Researcher: The target is a bacterial four helix bundle protein: MSIQSYRELDAWKLGMELAEACYRLSQTFPTEHRYELTSQVRRAALSVPSNVAEGYGRRNRGEYLQFLGIARGSLRELETCLILAQRIEIGKGADEVLEKCDRVGRVLYGLEKSLTRSGT

The starting minibinder is: SFEDFLDPEDREEFREEFRERLEAARRAESPSQRRFVFEVAQSEAFGLVWGKDNHFEALREFRREFEEALR

Here is the predicted structure of the unmutated complex.
């Protein structure tokens, strides 16, 4: 099976779209926030699809769920950063990105739910 | 059919979820919302066939069945 198969996963594709949106949004952050908030947004955003891909490559369902849990945790961290950006008035356009976070979260939930219901 | 790829204990719940996702897709107010419902449904389906040697064949069957039922 091709390693590129994780690229067909909706969680990965939407995660990549989210990461792109986060990079573009964070480019608008004021210079004084670049090394703190910008860096954290970009790291958390990339972590989401990265962990989806890493988990896909595992042979054990428990390991897959572990990496999906890390992806979900990174998504929550990202949401927190975006909400903070809004509260300190530097996150114009963050609502659109937060909507993408919600979509990724729902897709991740569906995958996690299905993986946990199987008896193996 | 897609459920032929599933362990027997997963088939009834899959049927219920498939019906629910199909109804949600039919009620979608935009092509974007409909695509998102499909993406959620497809992710759920993948979780049920993950680890099986033929999971890509299963996903192609899922896509075919969902699209056919939506028409």
């Amino acid at each position: 099976m091709s390693i590129q198969s994780y690229r067909e996963l909706d969680a990965w594709k939407l995660g990549m779209e989210l990461a792109e949106a986060c990079y573009r949004l964070s480019q608008t952050f004021p210079t004084e926030h670049r090394y703190e908030l910008t860096s954290q947004v970009r790291r958390a955003a990339l972590s989401v699809p990265s962990n989806v891909a890493e988990g896909y490559g595992r042979r054990n369902r428990g390991e897959y769920l572990q990496f999906l849990g890390i992806a979900r945790g990174s998504l929550r961290e990202l949401e927190t950063c975006l909400i903070l950006a809004q509260r300190i008035e530097i996150g114009k356009g963050a609502d659109e990105v937060l909507e993408k976070c919600d979509r990724v979260g729902r897709v991740l939930y569906g995958l996690e739910k299905s993986l946990t219901r199987s008896g193996t | 059919s897609f459920e032929d790829f599933l362990d027997p204990e997963d088939r009834e719940e899959f049927r219920e979820e498939f019906r629910e996702r199909l109804e949600a897709a039919r009620r979608a107010e935009s092509p974007s919302q409909r695509r998102f419902v499909f993406e959620v449904a497809q992710s759920e389906a993948f979780g049920l066939v993950w680890g099986k040697d033929n999971h890509f064949e299963a996903l192609r069957e899922f896509r075919r069945e969902f699209e056919e039922a939506l028409r």

Modeller: Every structure and change in binding discussed here is predicted, not measured.

Researcher: If we introduce E13Q, should we expect the binder to improve?

Modeller: No, expect no meaningful change. In the binder's first helix, Gln13 still rests against target Arg117 but loses glutamate's salt bridge, suggesting that this charge pair is dispensable. The starting design remains the incumbent.

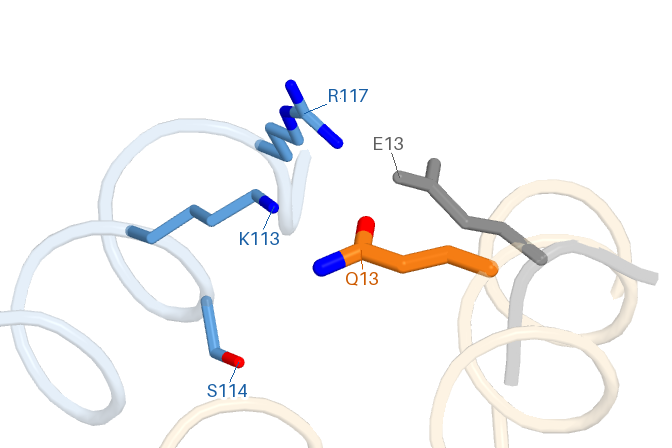
E13Q beside target Lys113, Ser114 and Arg117, with the old side chain gray, the new one orange and target residues blue. Here and below, any dashes link polar atoms that lie close in one sampled model; the description keeps to bonds found in a majority of the models.

Researcher: If we make L48Q, do we lose affinity?

Modeller: Yes, predicted affinity falls. Leu48, in the binder's second helix, packs against target Ser114. Glutamine trades that for a backbone hydrogen bond, and binder Glu17 loses its salt bridge to target Lys113. Nonpolar packing seems more useful here.

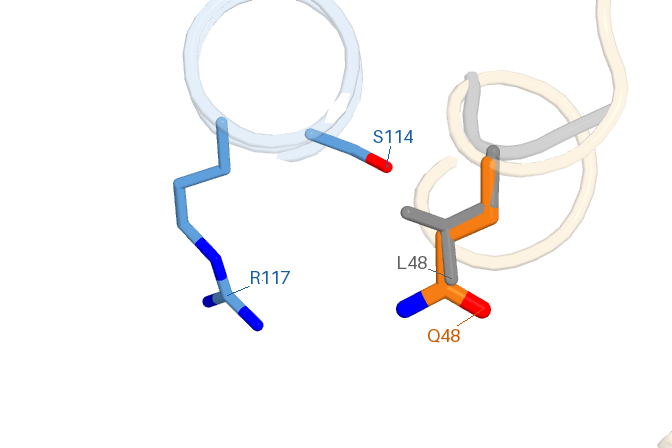
L48Q beside target Ser114 and Arg117.

Researcher: Would E13F+E17Q count as affinity-maturing?

Modeller: Yes, it matures predicted affinity and becomes the incumbent. Binder Phe13 lies against target Arg117, while Gln17 gives up salt bridges to target Lys113 and Arg117. The binder's Asp10 now pairs with that arginine. Aromatic rings suit arginine's flat charged group, but neither change can be credited alone.

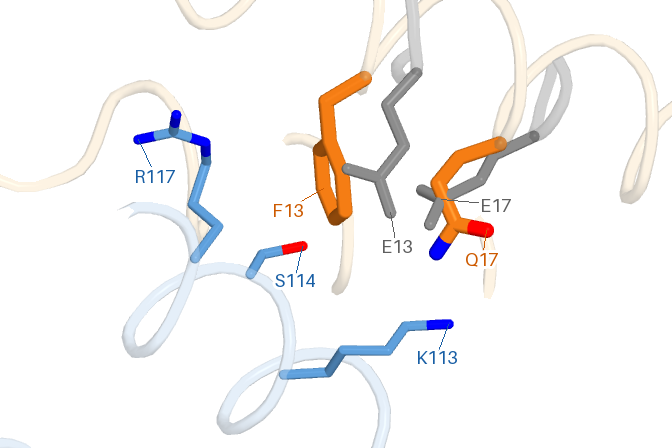
E13F+E17Q beside target Lys113, Ser114 and Arg117.

Researcher: Quick check on G47N: gain, loss, or wash?

Modeller: A large predicted loss. Gly47, in the binder's second helix, just grazes target Leu111, Ser114 and Leu115. With asparagine the binder cannot be placed reliably, perhaps because there is no room for a side chain.

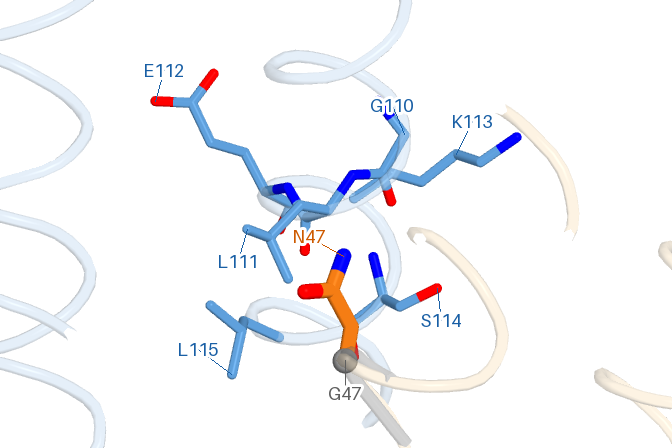
G47N overlaid on the incumbent's pose, beside target Gly110 through Leu115.

Researcher: Should we expect D53Y to improve things?

Modeller: No, expect a steep decline. Binder loop residue Asp53 only brushes target Gln4, and tyrosine finds no lasting partner. The binder shifts, losing contacts that include its Asp10 salt bridge and Phe46's packing against target Leu111. The damage appears indirect.

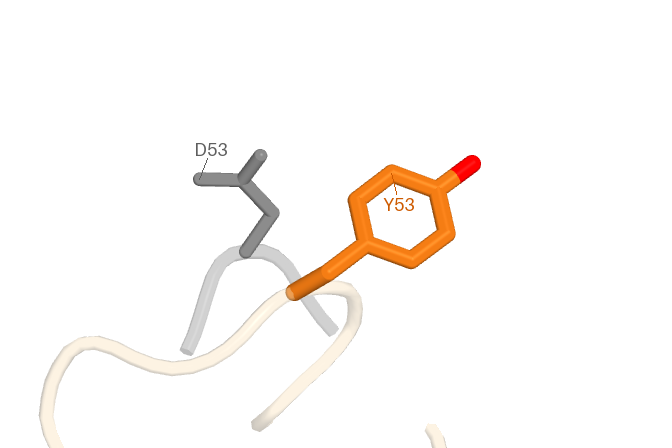
D53Y, with no target residue close enough to draw.

Researcher: Do we lose affinity with E44I?

Modeller: Yes, predicted affinity falls sharply. Like Glu44 in the binder's second helix, isoleucine packs against target Gly110 and makes a backbone hydrogen bond to Ser114. Yet the pose moves, separating binder Phe13 from target Arg117. The local contacts don't explain why.

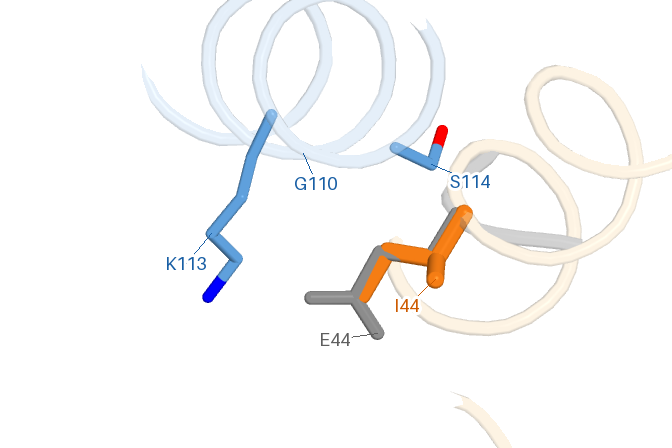
E44I beside target Gly110, Lys113 and Ser114.

Researcher: Would E44L+H55V mature affinity?

Modeller: No, it badly erodes predicted affinity, and no dependable pose emerges. Besides replacing Glu44, it removes the binder's third-helix histidine, which hydrogen-bonds to target Tyr56 in the starting design. Either change could be responsible.

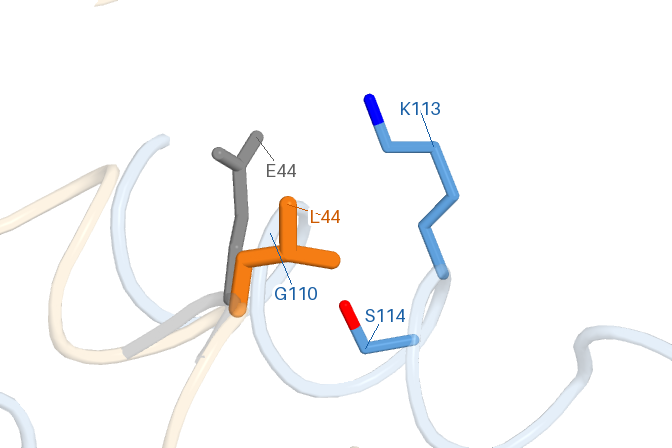
E44L overlaid on the incumbent's pose, beside target Gly110, Lys113 and Ser114.

Researcher: E44R: gain, loss, or wash?

Modeller: A large predicted loss, with the binder's placement uncertain. Arginine reverses the charge near target Lys113, but neutral isoleucine also fares badly, so glutamate's own shape or charge probably matters.

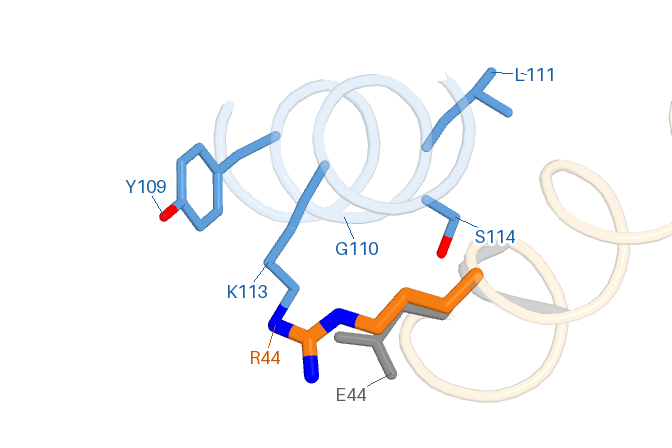
E44R overlaid on the incumbent's pose, near target Gly110, Lys113 and Ser114.

Researcher: If we introduce W50V+H55L, should the binder improve?

Modeller: No, expect a severe decline. Trp50, in a binder loop, nestles among target Arg59, Asn60, Arg61, Tyr64 and Leu115. With both it and His55 replaced, there is no trustworthy pose, and this round cannot separate their effects.

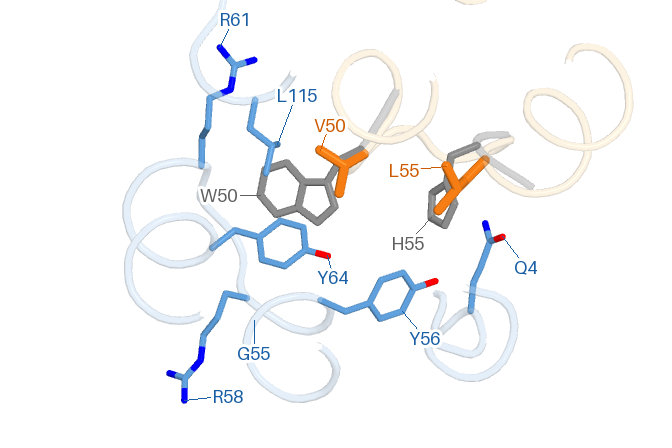
W50V+H55L overlaid on the incumbent's pose, near target Tyr56, Arg61, Tyr64 and Leu115.

Researcher: Does E39N+W50V cost affinity?

Modeller: Yes, predicted affinity drops a long way, and the pose shifts. Binder Val50 reaches only target Tyr64 and Leu115. In the second helix, Asn39 removes a negative charge near the target's Asp10 but loses touch with target Leu14. Any electrostatic relief is apparently outweighed.

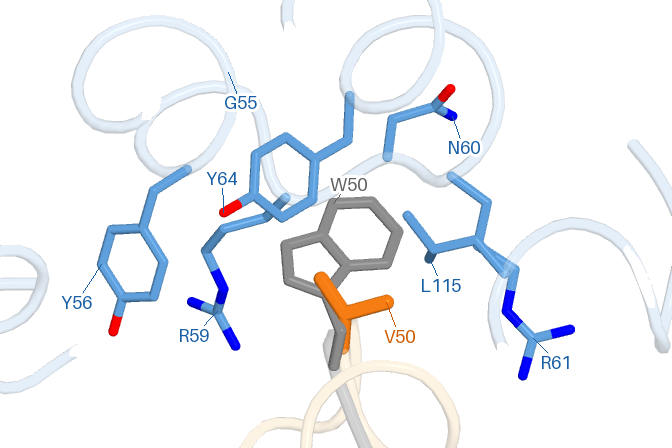
W50V near target Arg59, Asn60, Arg61, Tyr64 and Leu115.

Researcher: Would E44D+F56N be affinity-maturing?

Modeller: No, it greatly erodes modelled affinity. The binder's shorter Asp44 keeps the backbone hydrogen bond to target Ser114 but no longer packs against Gly110. In the third helix, Asn56 loses phenylalanine's packing against target Gln4 and Glu8. Both losses may contribute.

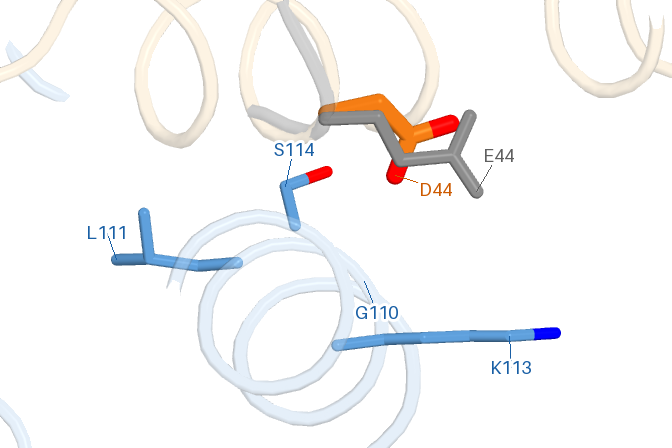
E44D beside target Gly110, Leu111, Lys113 and Ser114.

Researcher: Quick check on F56L: gain, loss, or wash?

Modeller: A predicted wash, so the incumbent keeps Phe56. Leucine merely skims target Glu8, which suggests that the ring's packing against target Gln4 and Glu8 adds little.

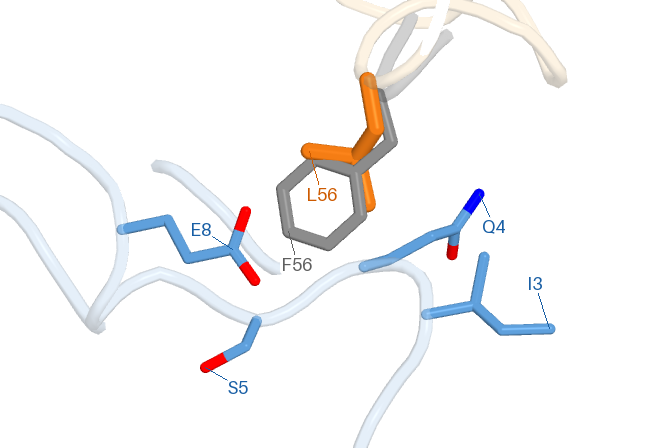
F56L beside target Ile3, Gln4, Ser5 and Glu8.

Researcher: Should we expect improvement from W50V alone?

Modeller: No, expect a large decline. Valine loses the target loop from Arg59 to Arg61, and binder Phe46 comes away from target Tyr64. This change is damaging by itself, probably because valine is too short to span the site.

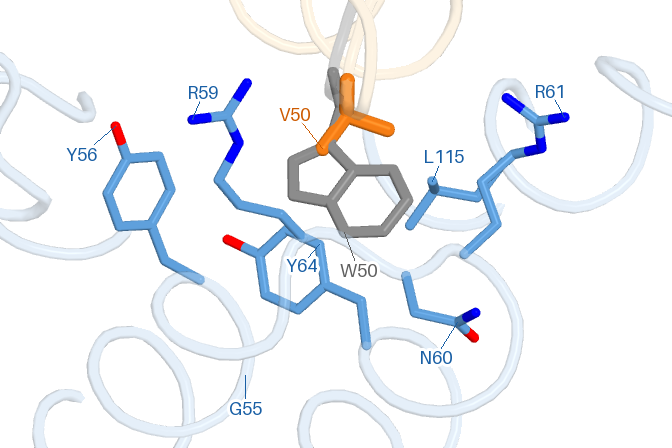
W50V near target Arg59, Asn60, Arg61, Tyr64 and Leu115.

Researcher: If we make E9M+F56L, do we lose affinity?

Modeller: No, predicted affinity is kept, though the incumbent stays. Met9, in the binder's first helix, turns a glancing contact with target Arg117 into a backbone hydrogen bond, while Leu56 only brushes target Ser5 and Glu8. The new bond brings no evident net benefit.

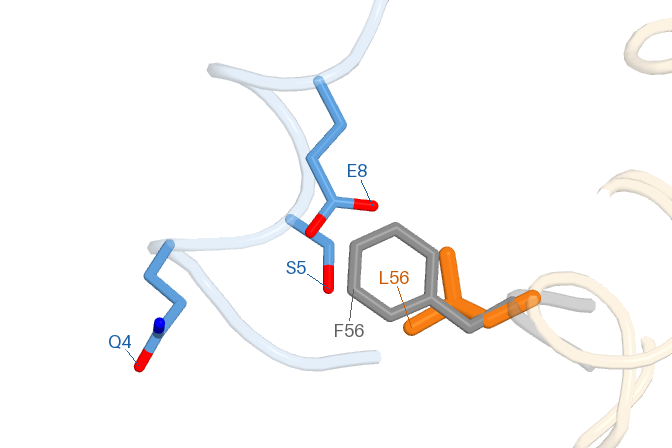
F56L beside target Gln4, Ser5 and Glu8.

Researcher: Would W50F mature affinity?

Modeller: Yes, predicted affinity rises, making this the incumbent. Phenylalanine keeps tryptophan's partners and adds target Tyr56. Binder His55 also packs against that tyrosine, and binder Asp53 gains a salt bridge to target Arg59. A smaller aromatic ring may let the whole loop settle more snugly.

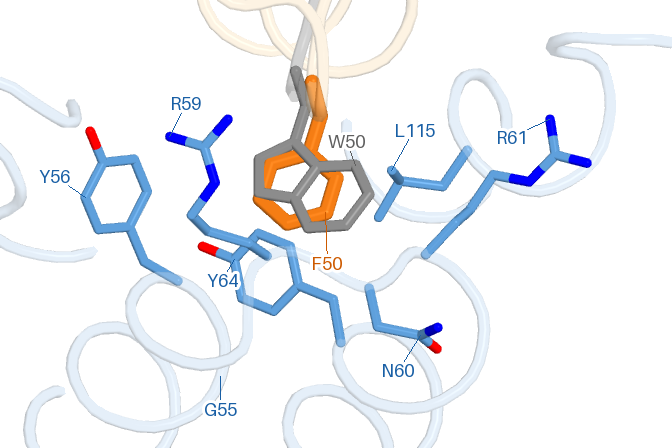
W50F near target Tyr56, Arg59, Asn60, Arg61, Tyr64 and Leu115.

Researcher: F36L: gain, loss, or wash?

Modeller: A predicted gain, and it joins the incumbent. In the binder's second helix, Leu36 still lies against target Arg103 and Arg106 but releases Val107. Binder Val40 now meets target Arg106 and Val107, and binder Glu39 forms a salt bridge with target Arg103. Less bulk plausibly lets these neighbours approach.

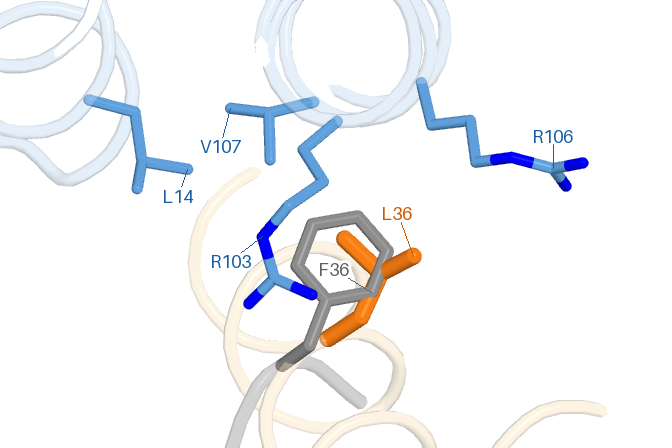
F36L beside target Leu14, Arg103, Arg106 and Val107.

Researcher: Should E12R improve the binder?

Modeller: No, expect no meaningful change. Neither side chain at this first-helix position holds a contact with the target, which probably explains why reversing the charge does so little. The incumbent keeps Glu12.

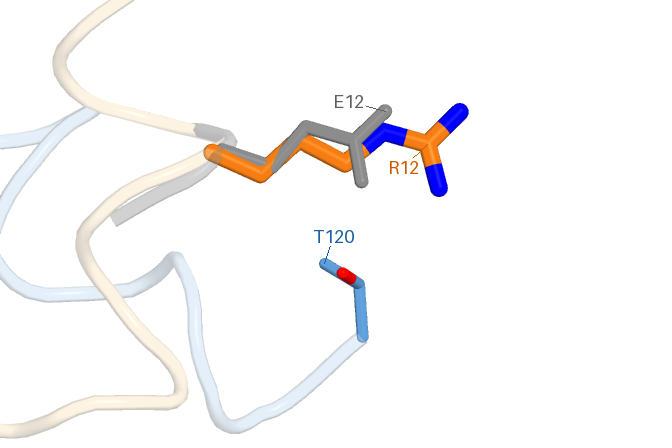
E12R with target Thr120.

Researcher: If we make F50W, do we lose affinity?

Modeller: Yes, predicted affinity falls. Restoring tryptophan loses packing against target Tyr56 and Arg59, supporting the idea that phenylalanine fits better.

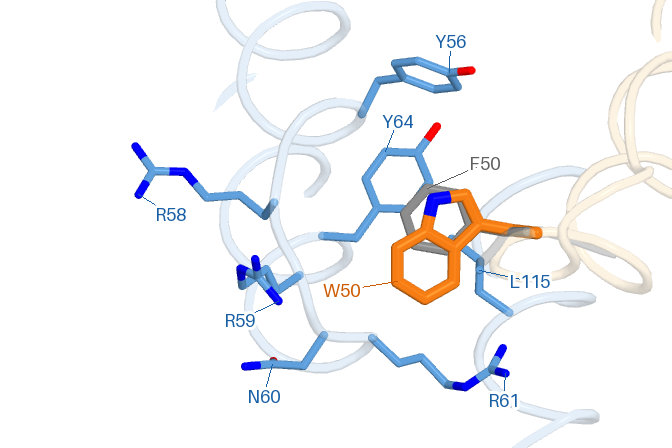
F50W near target Tyr56, Arg59, Asn60, Arg61, Tyr64 and Leu115.

Researcher: Would Q42E be an affinity-maturing change?

Modeller: No, it erodes predicted affinity. Gln42, in the binder's second helix, hydrogen-bonds to the target's Asp10. Glutamate replaces that donor with a negative charge, which likely repels the aspartate. Binder Phe46 and His55 also lose packing against target Tyr64 and Tyr56, respectively.

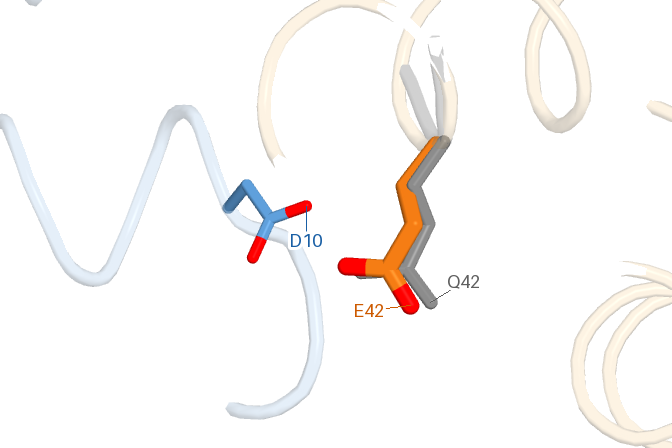
Q42E beside target Asp10.

Researcher: Which design comes out best overall?

Modeller: The one carrying E13F+E17Q+F36L+W50F. It has a confidently modelled interface and is predicted to bind far better than the start: SFEDFLDPEDREFFREQFRERLEAARRAESPSQRRLVFEVAQSEAFGLVFGKDNHFEALREFRREFEEALR

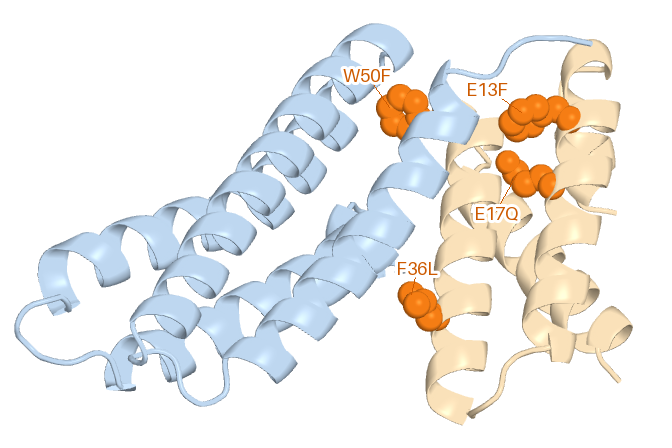
The final complex, with the target pale blue, the binder pale orange and the side chains of E13F+E17Q+F36L+W50F as orange spheres.

Researcher: What does this target want from a binder?

Modeller: The predictions favor an aromatic ring at binder position 50, phenylalanine over tryptophan, against target Tyr56, Tyr64, Leu115 and the loop from Arg59 to Arg61. Binder Phe46 shares those tyrosines, though it is never varied. Along the second helix, they favor Leu36 against target Arg103 and Arg106, neutral Gln42 bonding to target Asp10, Glu44 beside target Gly110, tiny Gly47, and nonpolar Leu48 against target Ser114. In the first helix, Phe13 and Gln17 are favored as a pair, with the ring against target Arg117.

They disfavor shrinking binder position 50 to valine, putting an acid at 42, asparagine at 47, glutamine at 48 or tyrosine at 53, and every tested design that replaces Glu44. Binder positions 12 and 56 look more forgiving, accepting arginine and leucine respectively with little predicted effect.